Client: The target is a restriction endonuclease from the Terrabacteria group, possibly just one domain of it.

Target sequence: MLNLHPQNAYQFYRAFILQSSQKKAKIYKTYGFTMQGSVSSKDWEVFAAILLNDRANSMGGADLMHYEVKSAVIGGNFEYQYHRHQGLTKLANDQAVDHIFVARNEAYTQIEVWLVPRVKLQTTFDRWLPELQKNYQTADRQRFRRSVTYSFVKTQGILLLNITAGKLAYAPTSIAPMD

Starting minibinder: GDDDDDDEDEDDRRRRERRALRLLRSLYSADDPEDRLALKLFDAFEEAQARGESRLNIDYEAVFAQ

A model of the two together, with the target as the first chain:
Amino acid sequence: MLNLHPQNAYQFYRAFILQSSQKKAKIYKTYGFTMQGSVSSKDWEVFAAILLNDRANSMGGADLMHYEVKSAVIGGNFEYQYHRHQGLTKLANDQAVDHIFVARNEAYTQIEVWLVPRVKLQTTFDRWLPELQKNYQTADRQRFRRSVTYSFVKTQGILLLNITAGKLAYAPTSIAPMD
Amino acid sequence: GDDDDDDEDEDDRRRRERRALRLLRSLYSADDPEDRLALKLFDAFEEAQARGESRLNIDYEAVFAQ
């Protein structure tokens, strides 16, 4: 049984994620700039940590103790990047945890939080491993990036939280995990 | 998770984060009741940064209970 804290996550969302994006949008409009995306990946990691009552792994790193967190627009792709020197270690770490995917609209008024158990990603990571190894066999410094699609996440994932029009629409306090 | 490029000096990254948070905080007003929770969050962020701790380790339940 997975215990969730949606009211605390919602307070962080309202006070920081939504409100900061709106304040930034006012400043940009005043100076004639178009609004740009303003919520960092770290902010979504904090949001997920609050929802799941998780913490930074041991030494206060960016990743959660039990989860990897990715964010994208609804309908978009969730990007993974594996660097030449640390990429094999990062791929192994990604295979050892469940993954949290945060999908949002441009205005941050619609938020979906999905859990994808690591077993559902195993085929994907198995495919990426030899591709990662081959990518860095030459002196070329091409970045190795792969993605998980929004469609895959909706098909294989468990919805943990839904915010619509800036308000909680689906906010369970417990979820039975798959299998 | 992989947002930190290895090109960046850790001290420089931390300085930029502190500056970015201070600038963002300046958009909030202590006179606006709707900004009160966010300002408590900024206080907690600054305390964590002063101790060299991650924002992921803040006791958010305690922050929200105030």
């Amino acid at each position: 049984m997975l215990n969730l804290h949606p009211q605390n996550a919602y307070q962080f969302y309202r006070a920081f994620i939504l409100q900061s994006s709106q304040k930034k949008a006012k400043i940009y409009k005043t100076y004639g700039f178009t609004m740009q995306g303003s919520v960092s990946s770290k902010d979504w990691e904090v949001f997920a940590a609050i929802l799941l009552n998780d913490r930074a792994n041991s030494m206060g790193g960016a990743d959660l103790m039990h989860y990897e967190v990715k964010s994208a627009v609804i309908g978009g792709n969730f990007e993974y990047q594996y660097h030449r020197h640390q990429g094999l270690t990062k791929l192994a770490n990604d295979q050892a945890v469940d993954h949290i995917f945060v999908a949002r609209n441009e205005a941050y008024t619609q938020i979906e939080v999905w859990l994808v158990p690591r077993v559902k990603l195993q085929t994907t990571f198995d495919r990426w491993l030899p591709e990662l190894q081959k990518n860095y066999q030459t002196a070329d410094r091409q970045r190795f990036r792969r993605s998980v699609t929004y469609s895959f996440v909706k098909t294989q994932g468990i919805l943990l939280l839904n915010i619509t029009a800036g308000k909680l629409a689906y906010a369970p306090t417990s979820i039975a995990p798959m299998d | 998770g992989d947002d930190d490029d290895d090109d960046e000096d850790e001290d420089d990254r931390r300085r930029r984060e502190r500056r970015a948070l201070r600038l963002l905080r300046s958009l909030y007003s202590a006179d606006d009741p709707e900004d009160r929770l966010a300002l408590k969050l900024f206080d907690a962020f600054e305390e964590a940064q002063a101790r060299g701790e991650s924002r992921l380790n803040i006791d958010y339940e305690a922050v929200f209970a105030q």

Consultant: All structures and binding effects discussed here are computed predictions, not measurements.

Client: Would the binder replacements Arg55Lys, Glu61Asn and Phe64Thr likely compromise its hold on the target?

Consultant: Yes, likely severely, and no reliable binding pose emerges. In the starting design, loop residue Arg55 forms a salt bridge with the target's Asp43. In helix 3, Glu61 grazes the target's Asn8, while Phe64 rests against Asn8, Gln11 and Phe12. Threonine's small size may leave that patch uncovered, but the three effects cannot be separated.

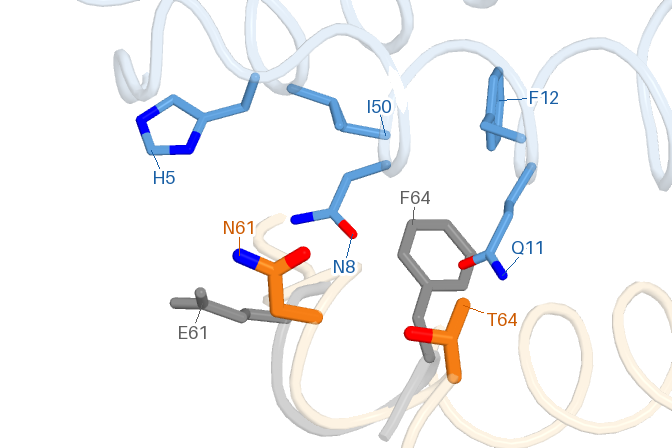
Phe64Thr and Glu61Asn near the target's Asn8, Gln11 and Phe12, with old side chains gray, new ones orange and target residues blue. Throughout, dashed lines are the polar contacts of just the one model drawn; the text goes by what most predictions agree on, which may be fewer bonds.

Client: Do Gly1Ile, Leu41Met and Asn57Tyr improve affinity?

Consultant: No, predicted affinity drops sharply, with no dependable pose. Gly1 has only marginal contact, but Leu41 in helix 2 lies against the target's Phe12, and loop residue Asn57 hydrogen-bonds to the backbone of the target's Ala56. Flexible methionine may fit less snugly, or bulky tyrosine may forfeit that bond.

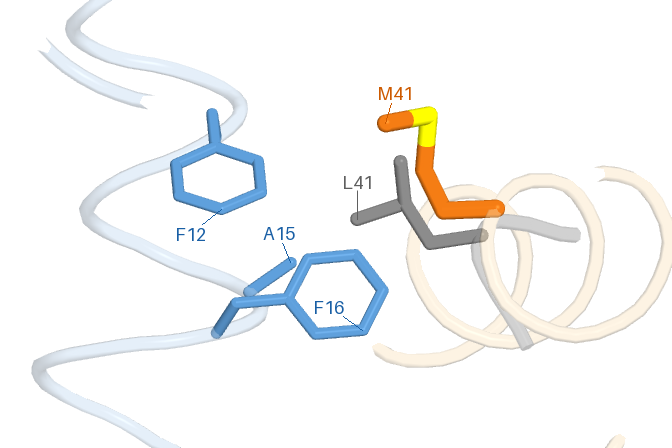
Leu41Met beside the target's Phe12, Ala15 and Phe16.

Client: How does Arg55Gln alter the interaction?

Consultant: The modelled interaction is greatly diminished. The salt bridge to the target's Asp43 disappears, and glutamine only brushes Lys42 and Val46. The binder's Tyr28 gains a hydrogen bond to the target's Ala15 backbone but loses packing on Gln19 and Ser20, and the binder's Leu24 also leaves Ser20. Arginine's charge and reach plausibly anchor the wider interface.

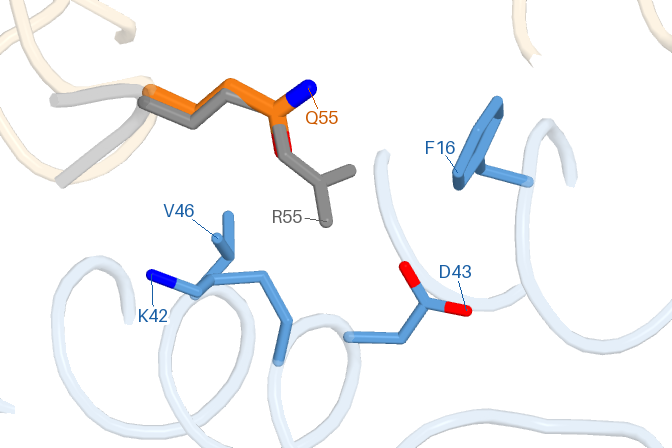
Arg55Gln with the target's Lys42, Asp43 and Val46.

Client: After Asp6Glu, how well does this binder bind?

Consultant: Probably about as well as before. Asp6, in the opening loop, only skims the target's Gln86, and glutamate finds no lasting partner. The charge is preserved and little contact is at stake, which may explain the indifference. The starting design remains the parent sequence.

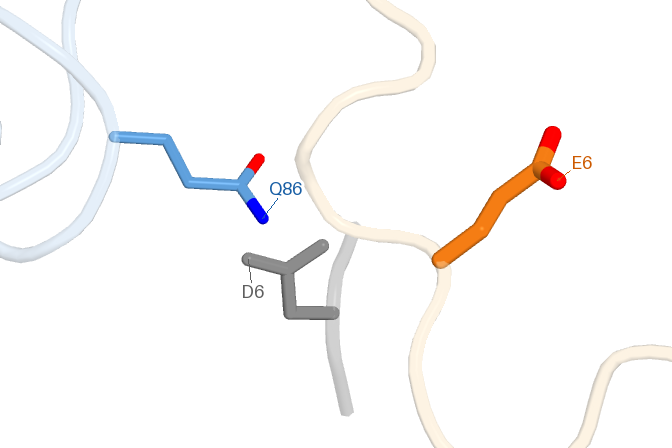
Asp6Glu near the target's Gln86.

Client: Would Glu10Pro, Tyr28Phe and Leu56Ala likely weaken the hold?

Consultant: Unlikely; it would probably tighten, and this variant becomes the parent sequence. Position 10 in helix 1 has no steady contact either way. In the following loop, Phe28 keeps tyrosine's packing on the target's Gln19, Ser20 and Lys23, without the hydrogen bond to Ser20's backbone. Loop residue 56 gives up the target's Glu45, Val46 and Leu64, keeping only its Ala56.

Elsewhere, the binder's Phe45 gains the target's Phe12 and its Glu61 hydrogen-bonds to Asn8, while its Ala38 leaves Ala15. A smaller residue 56 may let the helices settle better, though no single replacement can take the credit.

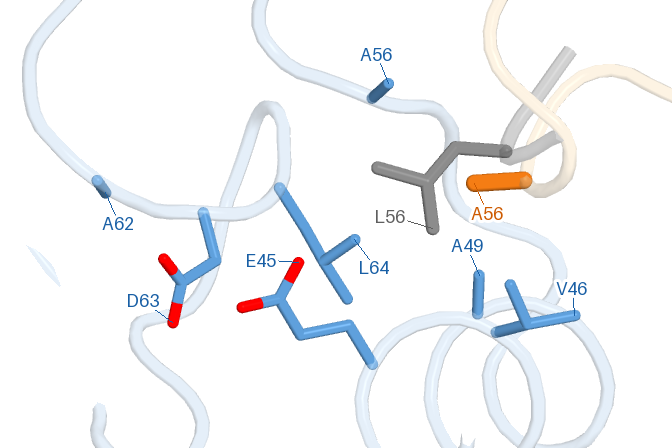
Leu56Ala among the target's Glu45, Val46, Ala56 and Leu64.

Client: Does Leu27Ala improve affinity?

Consultant: No, computed affinity drops. At the end of helix 1, alanine retains the backbone hydrogen bond and packing with the target's Lys23, but no longer reaches Ile27. The binder's Phe28 also loses the target's Ser20. Leucine's longer hydrophobic side chain seems useful for covering this edge.

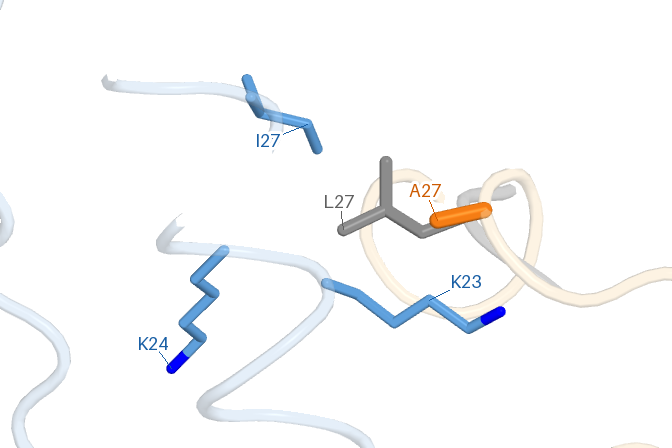
Leu27Ala beside the target's Lys23, Lys24 and Ile27.

Client: What does Asp35Trp do to the interaction?

Consultant: It is predicted to be much diminished, with no credible pose. Asp35 in helix 2 forms a salt bridge with the target's Lys23. Tryptophan cannot offer a negative charge, and its large ring may also crowd the site.

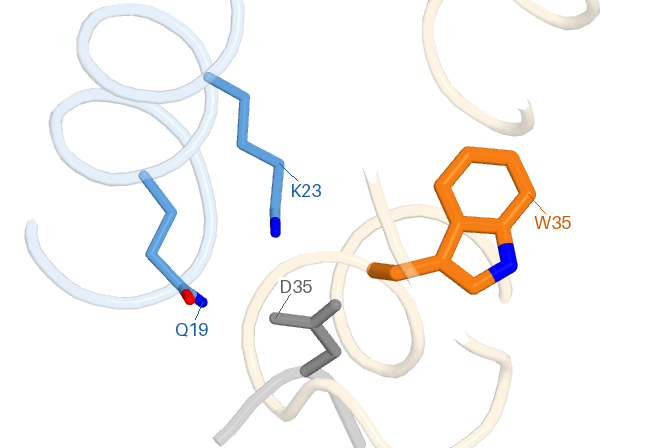
Asp35Trp near the target's Gln19 and Lys23.

Client: How well does it bind after Asp2Lys, Phe28His and Asn57Gln?

Consultant: Probably far less well, and its placement becomes uncertain. In the parent sequence, Asp2 hydrogen-bonds to the target's Ser41 but sits near the like charges of Glu45 and Asp63, so lysine might seem a natural fit. However, histidine makes position 28 more polar, and glutamine's extra length may spoil the bond from position 57 to the target's Ala56 backbone. Any of the three could be responsible.

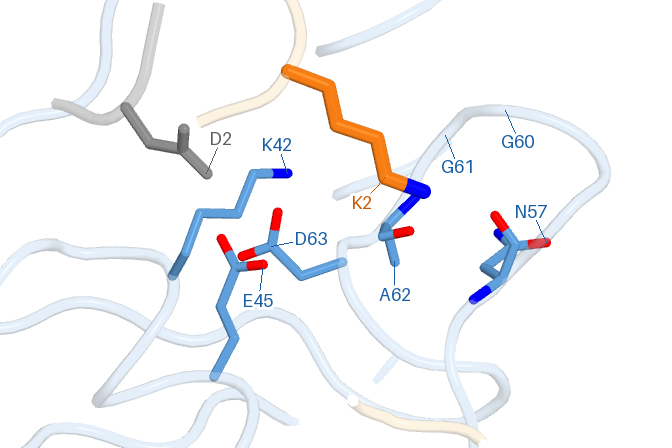
Asp2Lys near the target's Lys42, Glu45 and Asp63.

Client: Would Leu24Phe likely compromise the hold?

Consultant: Yes, likely by a wide margin, leaving no convincing pose. Leu24 in helix 1 nestles against the target's Phe16, Ser20 and Lys24. Phenylalanine is also hydrophobic, so the trouble is presumably shape: a broad, rigid ring may not fit where branched leucine does.

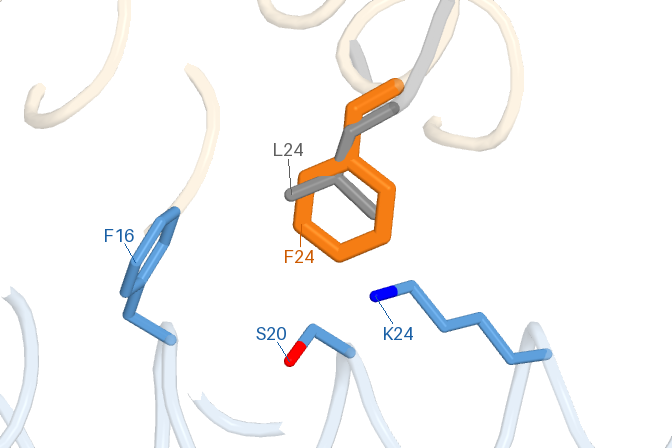
Leu24Phe against the target's Phe16, Ser20 and Lys24.

Client: Is affinity improved by Glu34Leu, Arg55Ser and Phe64Glu?

Consultant: No, expected affinity falls steeply, and no pose is trustworthy. Glu34 in helix 2 bonds to the target's Gln19 through its backbone, which leucine could in principle still do. The likelier culprits are serine, which cannot form the salt bridge to the target's Asp43, and glutamate, which replaces a ring with a charge beside the target's Phe12.

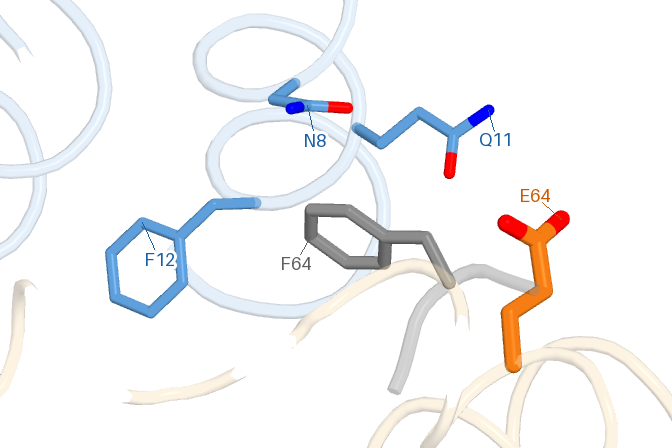
Phe64Glu beside the target's Asn8, Gln11 and Phe12.

Client: How does Asp35Leu change the interaction?

Consultant: The prediction is a greatly diminished interaction without a settled pose. Leucine is much closer to aspartate in size than tryptophan is, yet also fares badly. That points to the lost charge pairing with the target's Lys23, more than to bulk alone.

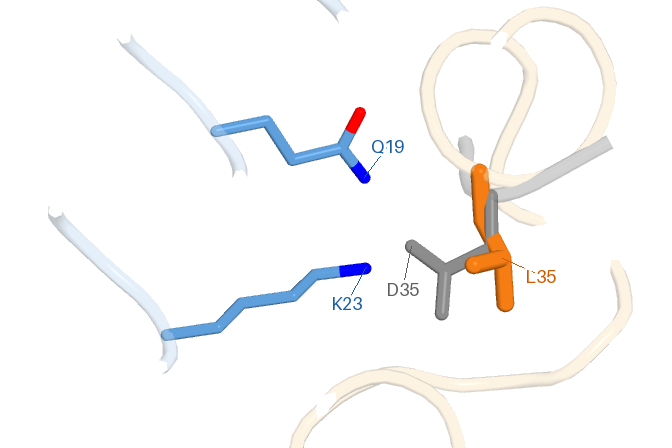
Asp35Leu near the target's Gln19 and Lys23.

Client: After Tyr60Asn, how well does the binder bind?

Consultant: Probably better than before, so this variant is the new parent sequence. Tyr60 in helix 3 presses on the target's Phe12, Val46 and Ile50, whereas asparagine only lightly meets Asn8, Ala49, Ile50 and Asn53.

Other binder residues gain packing: Leu41 on the target's Phe16, Phe45 on Val46 and Asp6 on His83. The binder's Glu61 loses its bond to Asn8, and its Ala56 loses packing on the target's Ala56. Removing the ring may let helix 2 sit closer to the hydrophobic surface.

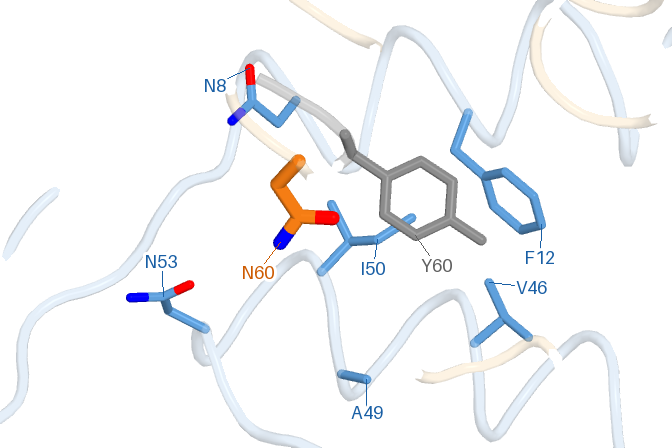
Tyr60Asn among the target's Asn8, Phe12, Val46, Ile50 and Asn53.

Client: Would Arg15Gln, Asp35Glu and Asn60Trp likely loosen the hold?

Consultant: Yes, they likely would. Position 15 in helix 1 has no steady contact either way, and Glu35 preserves the salt bridge to the target's Lys23. Trp60 covers the target's Phe12, Val46 and Ile50, as tyrosine does. Despite some new contacts elsewhere, the binder's Leu41, Phe45 and Asp6 lose what they gain with Asn60. This suggests that a large ring at 60 competes with helix 2, although the variant does not isolate it.

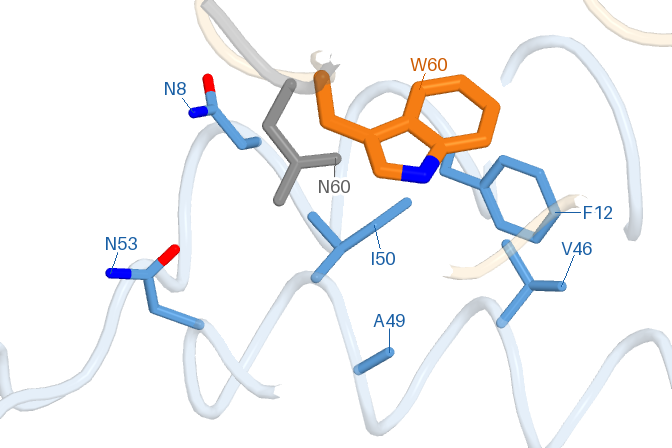
Asn60Trp among the target's Phe12, Val46 and Ile50.

Client: Does Leu21Ser raise affinity?

Consultant: No, modelled affinity drops heavily, and no clear pose remains. Leu21 in helix 1 makes only glancing contact with the target's Phe16, too little to explain this. It may support the binder's own hydrophobic core, which a small polar serine would do poorly.

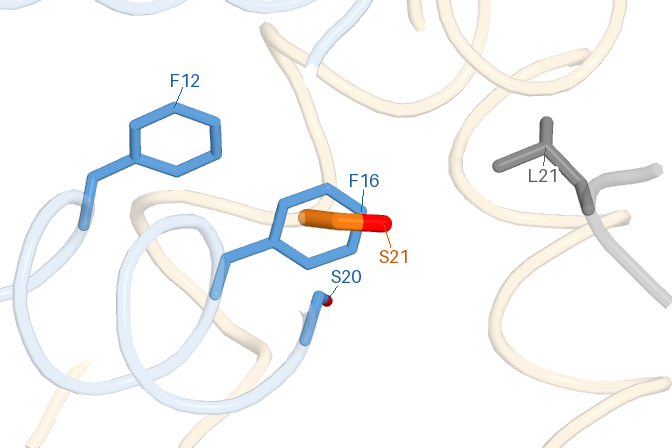
Leu21Ser near the target's Phe12, Phe16 and Ser20.

Client: How do Phe45Met, Asn60Asp and Phe64Trp alter the interaction?

Consultant: The computed interaction is much weaker, with no reliable arrangement. Phe45 in helix 2 spans the target's Phe12, Phe16 and Val46, and Phe64 covers Asn8, Gln11, Phe12 and Ile50. Methionine removes one ring, tryptophan enlarges the other, and aspartate brings a charge close to the target's Ile50. Each could disturb this hydrophobic patch.

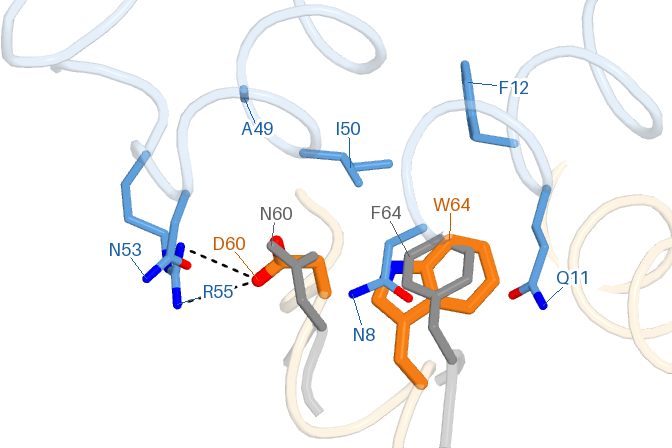
Phe64Trp and Asn60Asp near the target's Asn8, Phe12, Ile50 and Asn53.

Client: How well does it bind after Glu61Ala?

Consultant: Probably much less well, with no dependable pose. Glu61 in helix 3 has no steady target contact in the parent sequence, so the contacts do not account for this. An effect on the binder's own structure is possible.

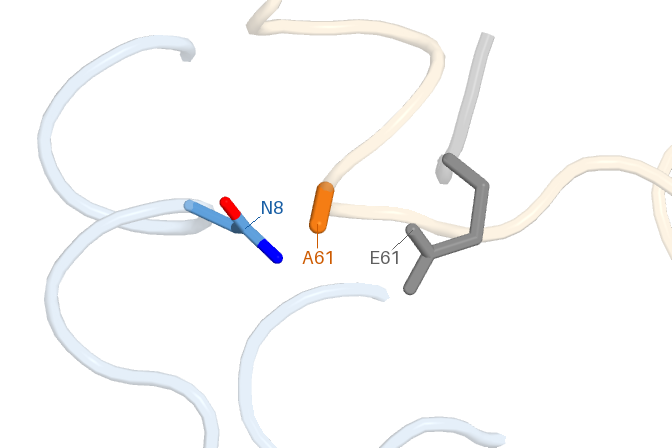
Glu61Ala near the target's Asn8.

Client: Would Leu27Phe, Phe28Leu and Asp35Asn likely compromise the hold?

Consultant: Yes, likely badly, and the pose becomes uncertain. All three original residues meet the target's Lys23, with Leu27 also touching Ile27 and Phe28 touching Gln19. Asparagine keeps aspartate's shape but drops its charge, in line with the other uncharged replacements at 35. Swapping the ring and branched side chains may contribute too.

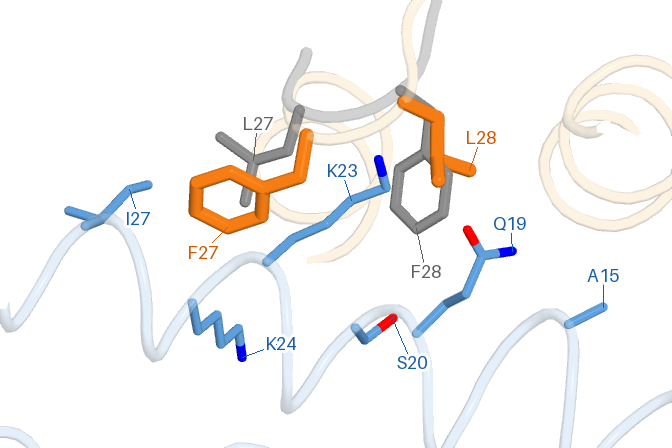
Phe28Leu and Leu27Phe around the target's Gln19, Lys23 and Ile27.

Client: Which design is best overall?

Consultant: The one carrying Glu10Pro, Tyr28Phe, Leu56Ala and Tyr60Asn. It is predicted to bind far better than the start, with a confidently modelled interface.

Final sequence: GDDDDDDEDPDDRRRRERRALRLLRSLFSADDPEDRLALKLFDAFEEAQARGESRANIDNEAVFAQ

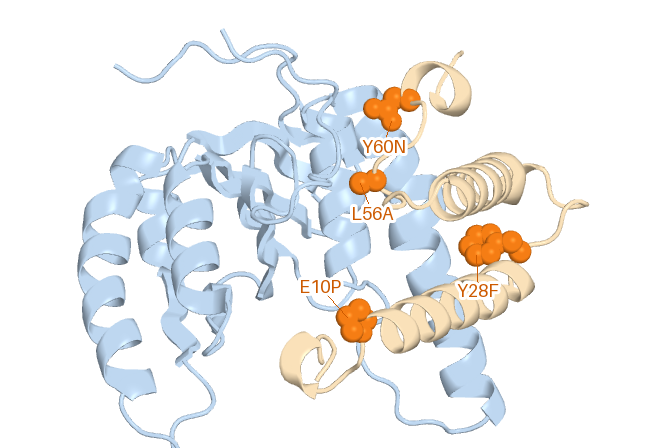
The final complex, with the target pale blue, the binder pale orange and side chains that differ from the start as orange spheres.

Client: What does this target want from a binder?

Consultant: The predictions favor hydrophobic coverage of the target's Phe12, Phe16, Val46 and Ile50, supplied by the binder's Leu24, Leu41, Phe42, Phe45 and Phe64. The binder's Leu27 and Phe28 extend that coverage around the target's Lys23, and its Leu37 covers Gln11 and Ala15.

They also favor two salt bridges: an acidic binder residue at 35 for the target's Lys23, and arginine at 55 for its Asp43. The binder's Asn57 adds a hydrogen bond to the target's backbone. Small side chains appear to suit binder positions 60 and 56, with the evidence isolated only for Asn60.

The predictions argue against neutralizing either salt bridge, placing large rings at binder positions 24 or 60, or shortening Leu27. They also favor keeping the binder's Leu21 and Glu61, which seem to matter despite having little or no direct contact with the target.